Biochemist: The target is a thioredoxin domain-containing protein from Enterococcus.

Target sequence: MVKQNEKAMLNQEKERAAVVLADNETCVLFFYKDTCADCQKVYPTVYEEDQGENNIVFINLNQPKNRHYIKTYTLEKVPTFVTPKRRYVGTDTRKIQQLIAENNDERSED

Starting antibody Fv, with heavy (HC) and light (LC) chains each numbered sequentially: VH: QVQLVQSGAEVKKPGASVKVSCKASGYDFSYSFMHWVRQAPGQGLEWMGEIIQVLDDINYNEKFKSRVTMTRDTSTSTVYMELSSLRSEDTAVYYCARTEDYMTLVLWGQGTTVTVSS VL: DIQMTQSPSSLSASVGDRVTITCRASQGIDNALAWYQQKPGKAPKLLIYSASSLQTGVPSRFSGSGSGTDFTFTISSLQPEDIATYYCQQSYTQSLTFGQGTKLEIK

Structure prediction before any mutation:
Amino acid sequence: MVKQNEKAMLNQEKERAAVVLADNETCVLFFYKDTCADCQKVYPTVYEEDQGENNIVFINLNQPKNRHYIKTYTLEKVPTFVTPKRRYVGTDTRKIQQLIAENNDERSED
Amino acid sequence: QVQLVQSGAEVKKPGASVKVSCKASGYDFSYSFMHWVRQAPGQGLEWMGEIIQVLDDINYNEKFKSRVTMTRDTSTSTVYMELSSLRSEDTAVYYCARTEDYMTLVLWGQGTTVTVSS
Amino acid sequence: DIQMTQSPSSLSASVGDRVTITCRASQGIDNALAWYQQKPGKAPKLLIYSASSLQTGVPSRFSGSGSGTDFTFTISSLQPEDIATYYCQQSYTQSLTFGQGTKLEIK
């Protein structure tokens, strides 16, 4: 139902935070816009995946200070997921969850 | 060098529409963050909206949202601003401007004077 | 929207004077503040970005300071060519807003 998603978005008043990425960032980078329908569709799944691991960086492109990442990461569409080894553009939650899980495994091995 | 060249002055009657063009030259047109800013005679600067070229994403100032349309033509490296239902208070110089990082307006067009009079 | 209030609205000073213009934001904007110079009949020109960073090619007599809600623009030694209107602008949100401007004249 839409109400769970609306509550998640309201609880993320900080989702427009400016983000400075670490030099050797190994987390999943989640590039989105809070006003984007496709982003809203996947956001609850990404939020849940982050709760147990704190391993996803949420980068809202509606925050002006985050916009330089559009050029840096050659973003042409949102949502986009980037890890050190992988990139996924789309809304398939199974593929998103797999990308996150594989990245978690790779981070724990290093 | 990137330059922004705007279309010429316009004289319009109330109720008409105006479409101002802004042609960019330069390497990174697709990653340009283009803005429209207007200035009424003797007044300050007023932001109207922006277009993020590569994402085809547009953010309007709510004041103008019902009357403004911003578009682009990548084949000619041109952005457009169309303002409809013109009123005398829309008399102003209209500027296009470009940002890269930090949302500061580094490069400005020469301005387009729009005069709305009966 | 974030309101930007400049002070003073107009100012007269002599060549060589130190000139100070202030800009206040209606909420905290970190350092997301720029200063522009506009001469009559011309488009605005960016002088300072990120509150205190000098744009390339801008003379060092221009400076900016501040963070949060209170910002200051300074010309250390006023020159005749500095006659202009000066604007601050916040970029903390996508809805950019400008101060009302400060008209600077030479006595």

Structural biologist: The complexes are modeled, so every structure and binding outcome is a prediction, not a measurement.

Biochemist: What do HC p.Val54Thr and p.Leu55Asp do?

Structural biologist: They are expected to hurt. Originally, Val54 rests against target Glu76, and Leu55 against Leu75, Glu76 and Lys77. The variant cannot be placed reliably, but this patch may prefer nonpolar partners.

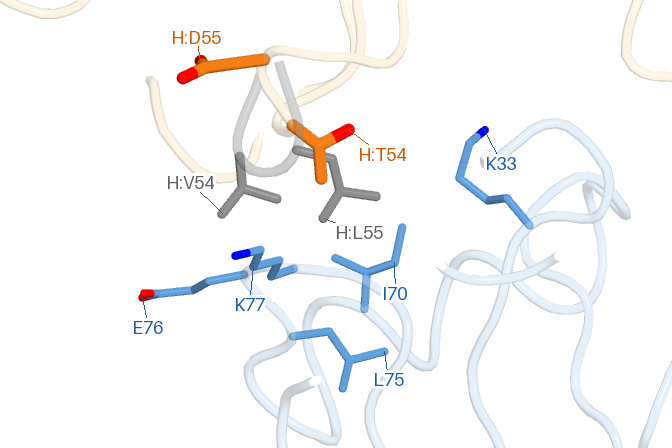
HC p.Val54Thr and p.Leu55Asp overlaid on the earlier pose near target Leu75, Glu76 and Lys77, with old side chains gray, new ones orange and target residues blue. These views use one predicted model apiece and draw its polar contacts as dashes; some don't hold up in repeat predictions, and the text doesn't count them.

Biochemist: And HC p.Asp57Glu with LC p.Asp30Leu?

Structural biologist: Predicted affinity falls. Asp57 forms a salt bridge with target Lys33, while Asp30 grazes target Lys65. Lengthening one acid and removing the other could disturb these pairings, though the new pose is too uncertain to tell.

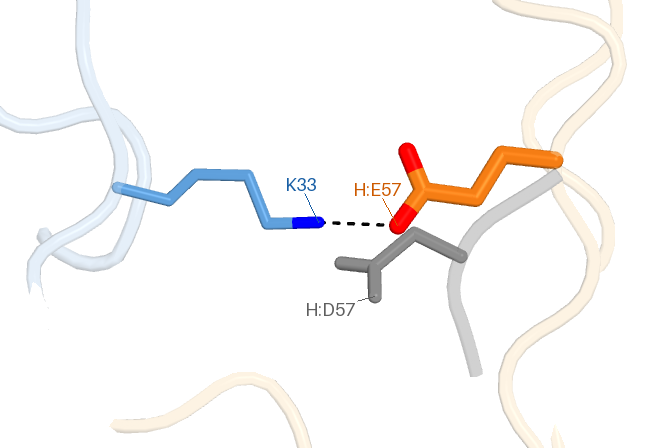
HC p.Asp57Glu beside target Lys33.

Biochemist: What about HC p.Tyr31Phe and p.Asp57Tyr?

Structural biologist: Predicted binding is reduced, with no dependable pose. Tyr31, which lies against target Lys71, loses its hydroxyl, and position 57 loses the charge that pairs with target Lys33. Either could matter.

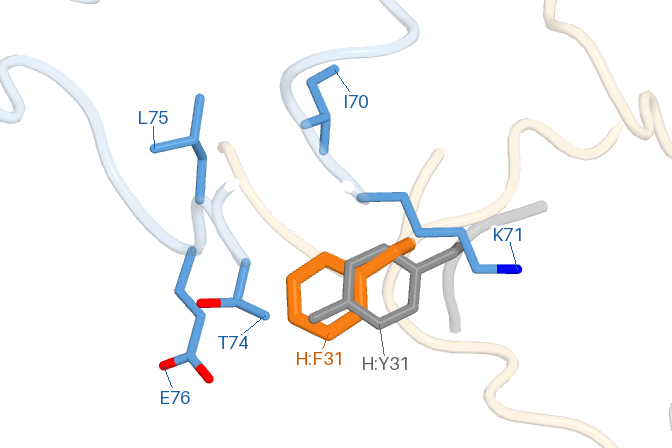
HC p.Tyr31Phe near target Ile70, Lys71 and Thr74.

Biochemist: How do LC p.Asp30Tyr and p.Tyr92Thr fare?

Structural biologist: They come out behind in the prediction. Asp30 only brushes target Lys65, as Tyr92 does Gln63 and Pro64. Such light contacts explain little, and the variant's placement is unclear.

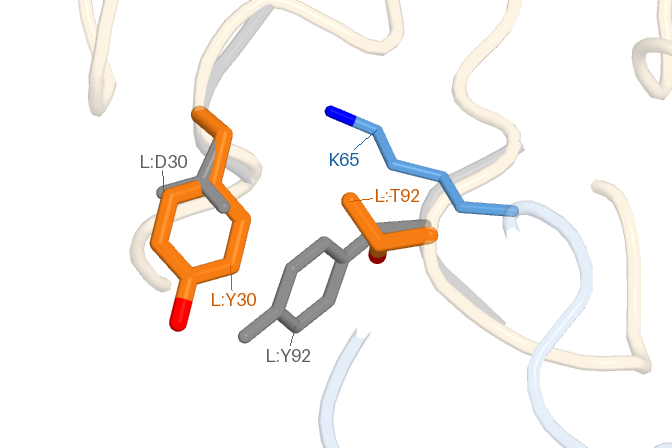
LC p.Asp30Tyr and p.Tyr92Thr superimposed on the earlier pose, with target Lys65.

Biochemist: Suppose we take HC p.Tyr31Leu alone.

Structural biologist: Predicted binding is essentially unchanged. Leucine gives up the ring's packing against target Lys71 and finds no lasting replacement, so that contact seems to contribute little here. The starting sequence remains the working design.

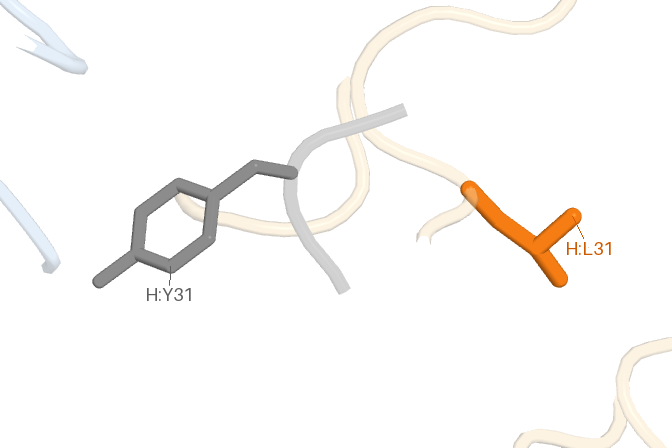
HC p.Tyr31Leu, with the old binder overlaid on the new pose and no target residue close enough to draw.

Biochemist: What happens with LC p.Gln94Glu?

Structural biologist: Predicted affinity rises, making this the working design. Glutamine simply leans on target Asn62. Glutamate keeps that contact, hydrogen-bonds to it, and forms salt bridges with target Lys33 and Arg67. A similarly sized but negative side chain appears to suit these positive neighbors. HC Tyr31 also reaches target Thr74.

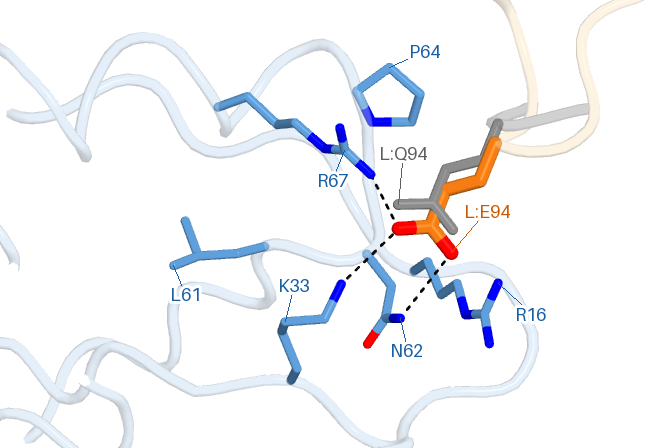
LC p.Gln94Glu among target Lys33, Asn62 and Arg67.

Biochemist: And HC p.Val54Asn with p.Leu55Glu?

Structural biologist: Predicted binding is sharply reduced. Val54 touches target Glu76, and Leu55 now lies against Ile70 and the stretch from Leu75 to Val78. No trustworthy pose emerges for the variant, but an acid plausibly fits badly among hydrophobic residues and beside Glu76.

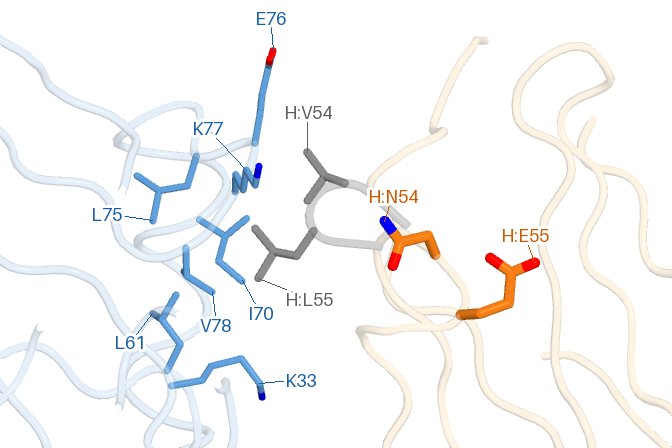
HC p.Val54Asn and p.Leu55Glu laid onto the earlier pose, near target Ile70 and Leu75 through Val78.

Biochemist: How about HC p.Leu55Phe and p.Ile58Val?

Structural biologist: They are expected to help, and both carry forward. Phenylalanine keeps leucine's contacts and extends to target Lys33 and Leu61. HC Tyr31 gains packing against target Ile70 and hydrogen bonds to the backbone of Thr74 and Leu75. Position 58 makes no steady contact either way, so the ring filling a hydrophobic patch is a plausible explanation, though the changes are not separated.

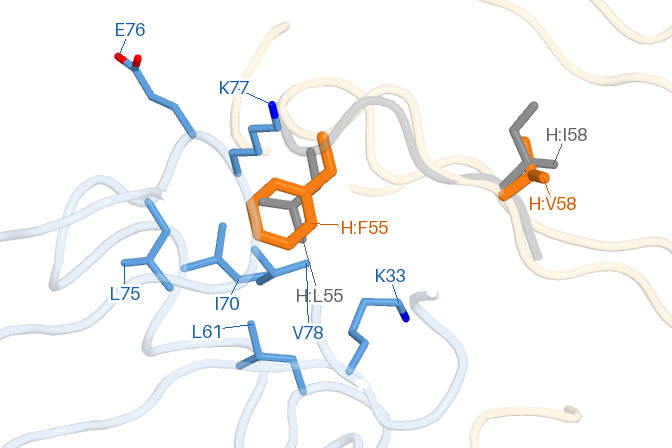
HC p.Leu55Phe and p.Ile58Val, with target Lys33, Leu61, Ile70 and Leu75 through Val78.

Biochemist: What comes of HC p.Ser30Lys and p.Tyr102Asp?

Structural biologist: Predicted binding is improved, and both join the working design. Serine has no stable partner, whereas the longer, positive lysine lies along target Glu76 and forms a salt bridge with it. That may account for the gain, although position 102 could contribute without engaging the target before or after.

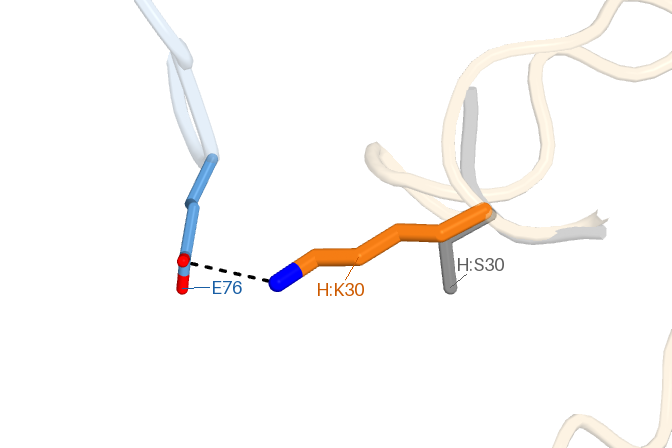
HC p.Ser30Lys beside target Glu76.

Biochemist: Now take HC p.Ile52Asp and p.Thr99Ser.

Structural biologist: That pair comes out behind in the prediction. Ile52 packs against target Arg67, but aspartate only skims Lys33. Ser99 grazes Arg67, where threonine has no steady contact. Despite gains elsewhere, HC Tyr31 loses its backbone hydrogen bonds and HC Lys30 its packing on target Glu76. Nearby positive charges apparently do not guarantee that an acid fits.

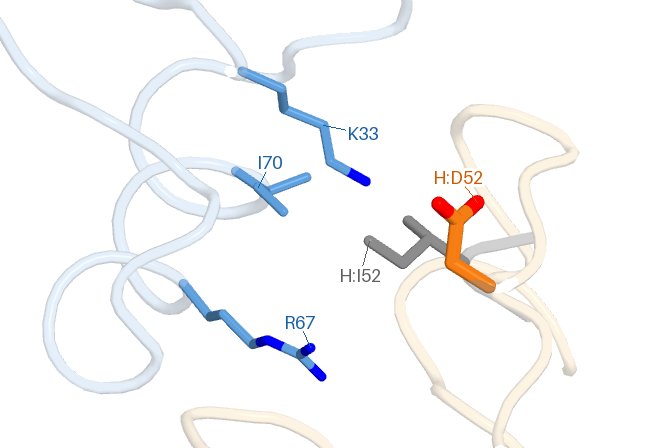
HC p.Ile52Asp near target Lys33, Arg67 and Ile70.

Biochemist: What about HC p.Val54Glu with p.Phe55Leu?

Structural biologist: Predicted affinity falls steeply. Position 54 trades target Glu76 for Ile70, perhaps through charge repulsion, and leucine misses the ring's contacts with target Lys33, Leu61 and Val78. HC Lys30 and Tyr31 lose contacts too. Leucine is tolerated in earlier designs, which casts suspicion on the glutamate without isolating it.

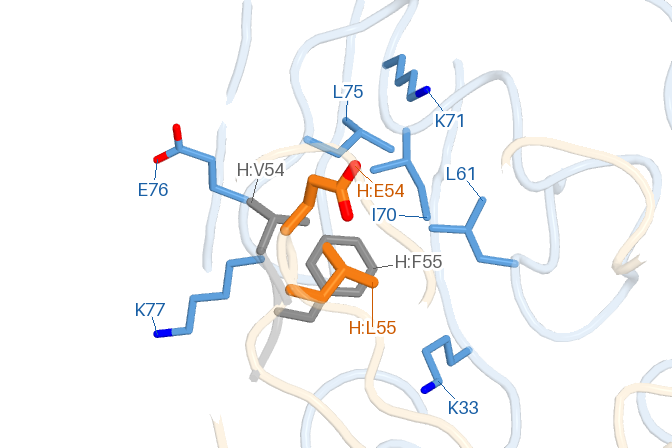
HC p.Val54Glu and p.Phe55Leu, with target Lys33, Leu61, Ile70 and Glu76.

Biochemist: And HC p.Gln53Ile plus p.Asp56Asn?

Structural biologist: They come out ahead in the prediction and enter the working design. Neither position consistently touches the target, before or after, so contacts do not explain this. An effect on loop shape or charge is possible.

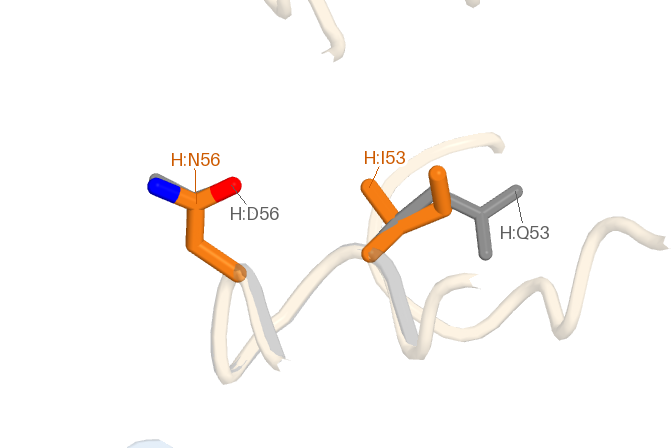
HC p.Gln53Ile and p.Asp56Asn, with no target residue near enough to show.

Biochemist: What does HC p.Tyr31Leu do in this background?

Structural biologist: Here it is expected to hurt. Tyrosine packs against target Ile70, Lys71 and Thr74 and hydrogen-bonds to the backbone of Thr74 and Leu75. Leucine retains only Lys71, and HC Lys30 loses its salt bridge to target Glu76. The same change is neutral earlier, presumably because tyrosine has less to lose there.

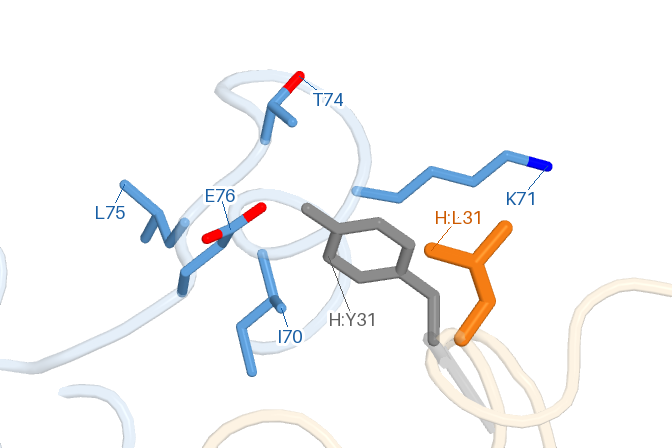
HC p.Tyr31Leu beside target Ile70, Lys71, Thr74 and Leu75.

Biochemist: How do HC p.Ile52Trp and LC p.Ser91Ala compare?

Structural biologist: Predicted binding is about the same, so neither is kept. Ile52 by now only skims target Lys33, Arg67 and Ile70; tryptophan packs against those and Leu61. HC Asp28 also gains a salt bridge to target Lys71. However, alanine drops serine's faint contact with target Pro64, and HC Tyr31 loses its bond to the target Leu75 backbone. Gains and losses may cancel.

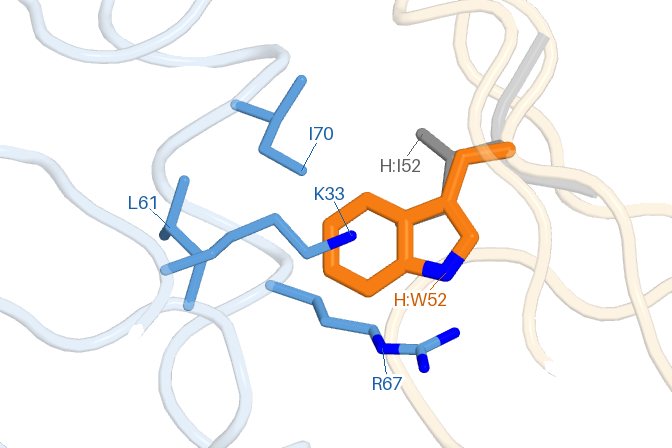
HC p.Ile52Trp among target Lys33, Leu61, Arg67 and Ile70.

Biochemist: And HC p.Tyr31Phe with p.Glu50Val?

Structural biologist: Predicted binding is greatly reduced. Phenylalanine preserves the ring's packing and reaches target Glu76, but the backbone hydrogen bonds disappear. Valine forfeits Glu50's salt bridge to target Arg67. HC Met103 also loses Arg67, and LC Glu94 its hydrogen bond to target Asn62. The lost polar bonds probably matter, though neither change can be blamed alone.

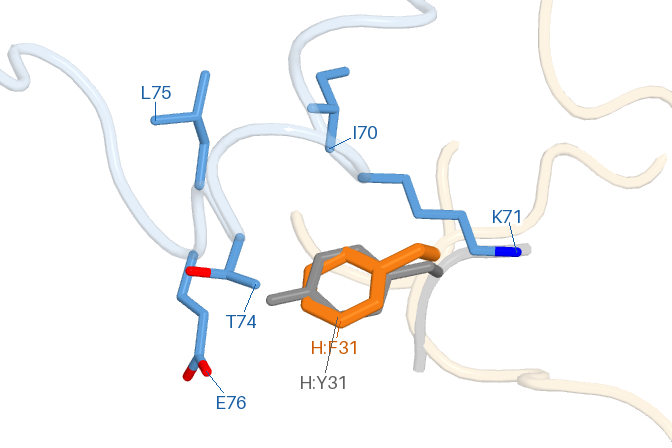
HC p.Tyr31Phe near target Ile70, Lys71, Thr74, Leu75 and Glu76.

Biochemist: Which design is best overall?

Structural biologist: The one carrying HC p.Ser30Lys, p.Gln53Ile, p.Leu55Phe, p.Asp56Asn, p.Ile58Val and p.Tyr102Asp, plus LC p.Gln94Glu. It comes out far ahead of the start in the prediction, with a confidently modeled interface.

Its sequence is: VH: QVQLVQSGAEVKKPGASVKVSCKASGYDFKYSFMHWVRQAPGQGLEWMGEIIIVFNDVNYNEKFKSRVTMTRDTSTSTVYMELSSLRSEDTAVYYCARTEDDMTLVLWGQGTTVTVSS VL: DIQMTQSPSSLSASVGDRVTITCRASQGIDNALAWYQQKPGKAPKLLIYSASSLQTGVPSRFSGSGSGTDFTFTISSLQPEDIATYYCQQSYTESLTFGQGTKLEIK

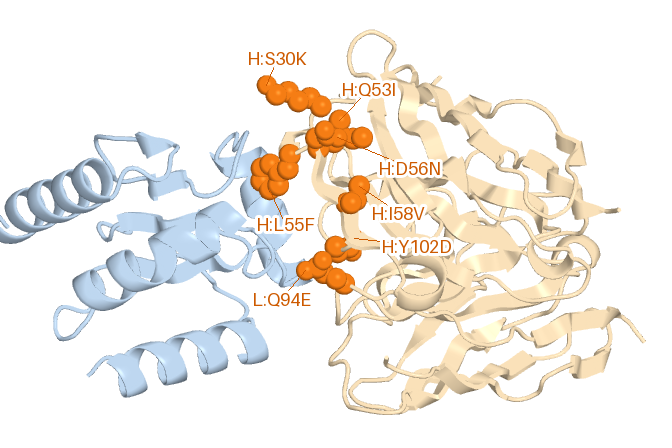
The whole final complex, with the target pale blue, the binder pale orange and side chains differing from the start as orange spheres.

Biochemist: So what does this target want from a binder?

Structural biologist: The predictions favor a hydrophobic center surrounded by matched charges. At the center, HC Phe55 covers target Leu61, Ile70 and Leu75 through Val78, beside nonpolar HC Val54. HC Phe33 and Met103 pack around target Arg67, and HC Tyr31 supplies both a ring and hydrogen bonds to the target backbone.

Around them, acids meet the target's basic residues: HC Glu50 and LC Glu94 at Arg67, HC Asp57 at Lys33, and LC Asp30 at Lys65. HC Lys30 complements target Glu76.

The predictions argue against polar or acidic residues at HC 54 and 55, aspartate at HC 52, removing those salt bridges, or replacing Tyr31 once its hydrogen bonds form. Most of that evidence comes from paired changes, so individual preferences remain inferences.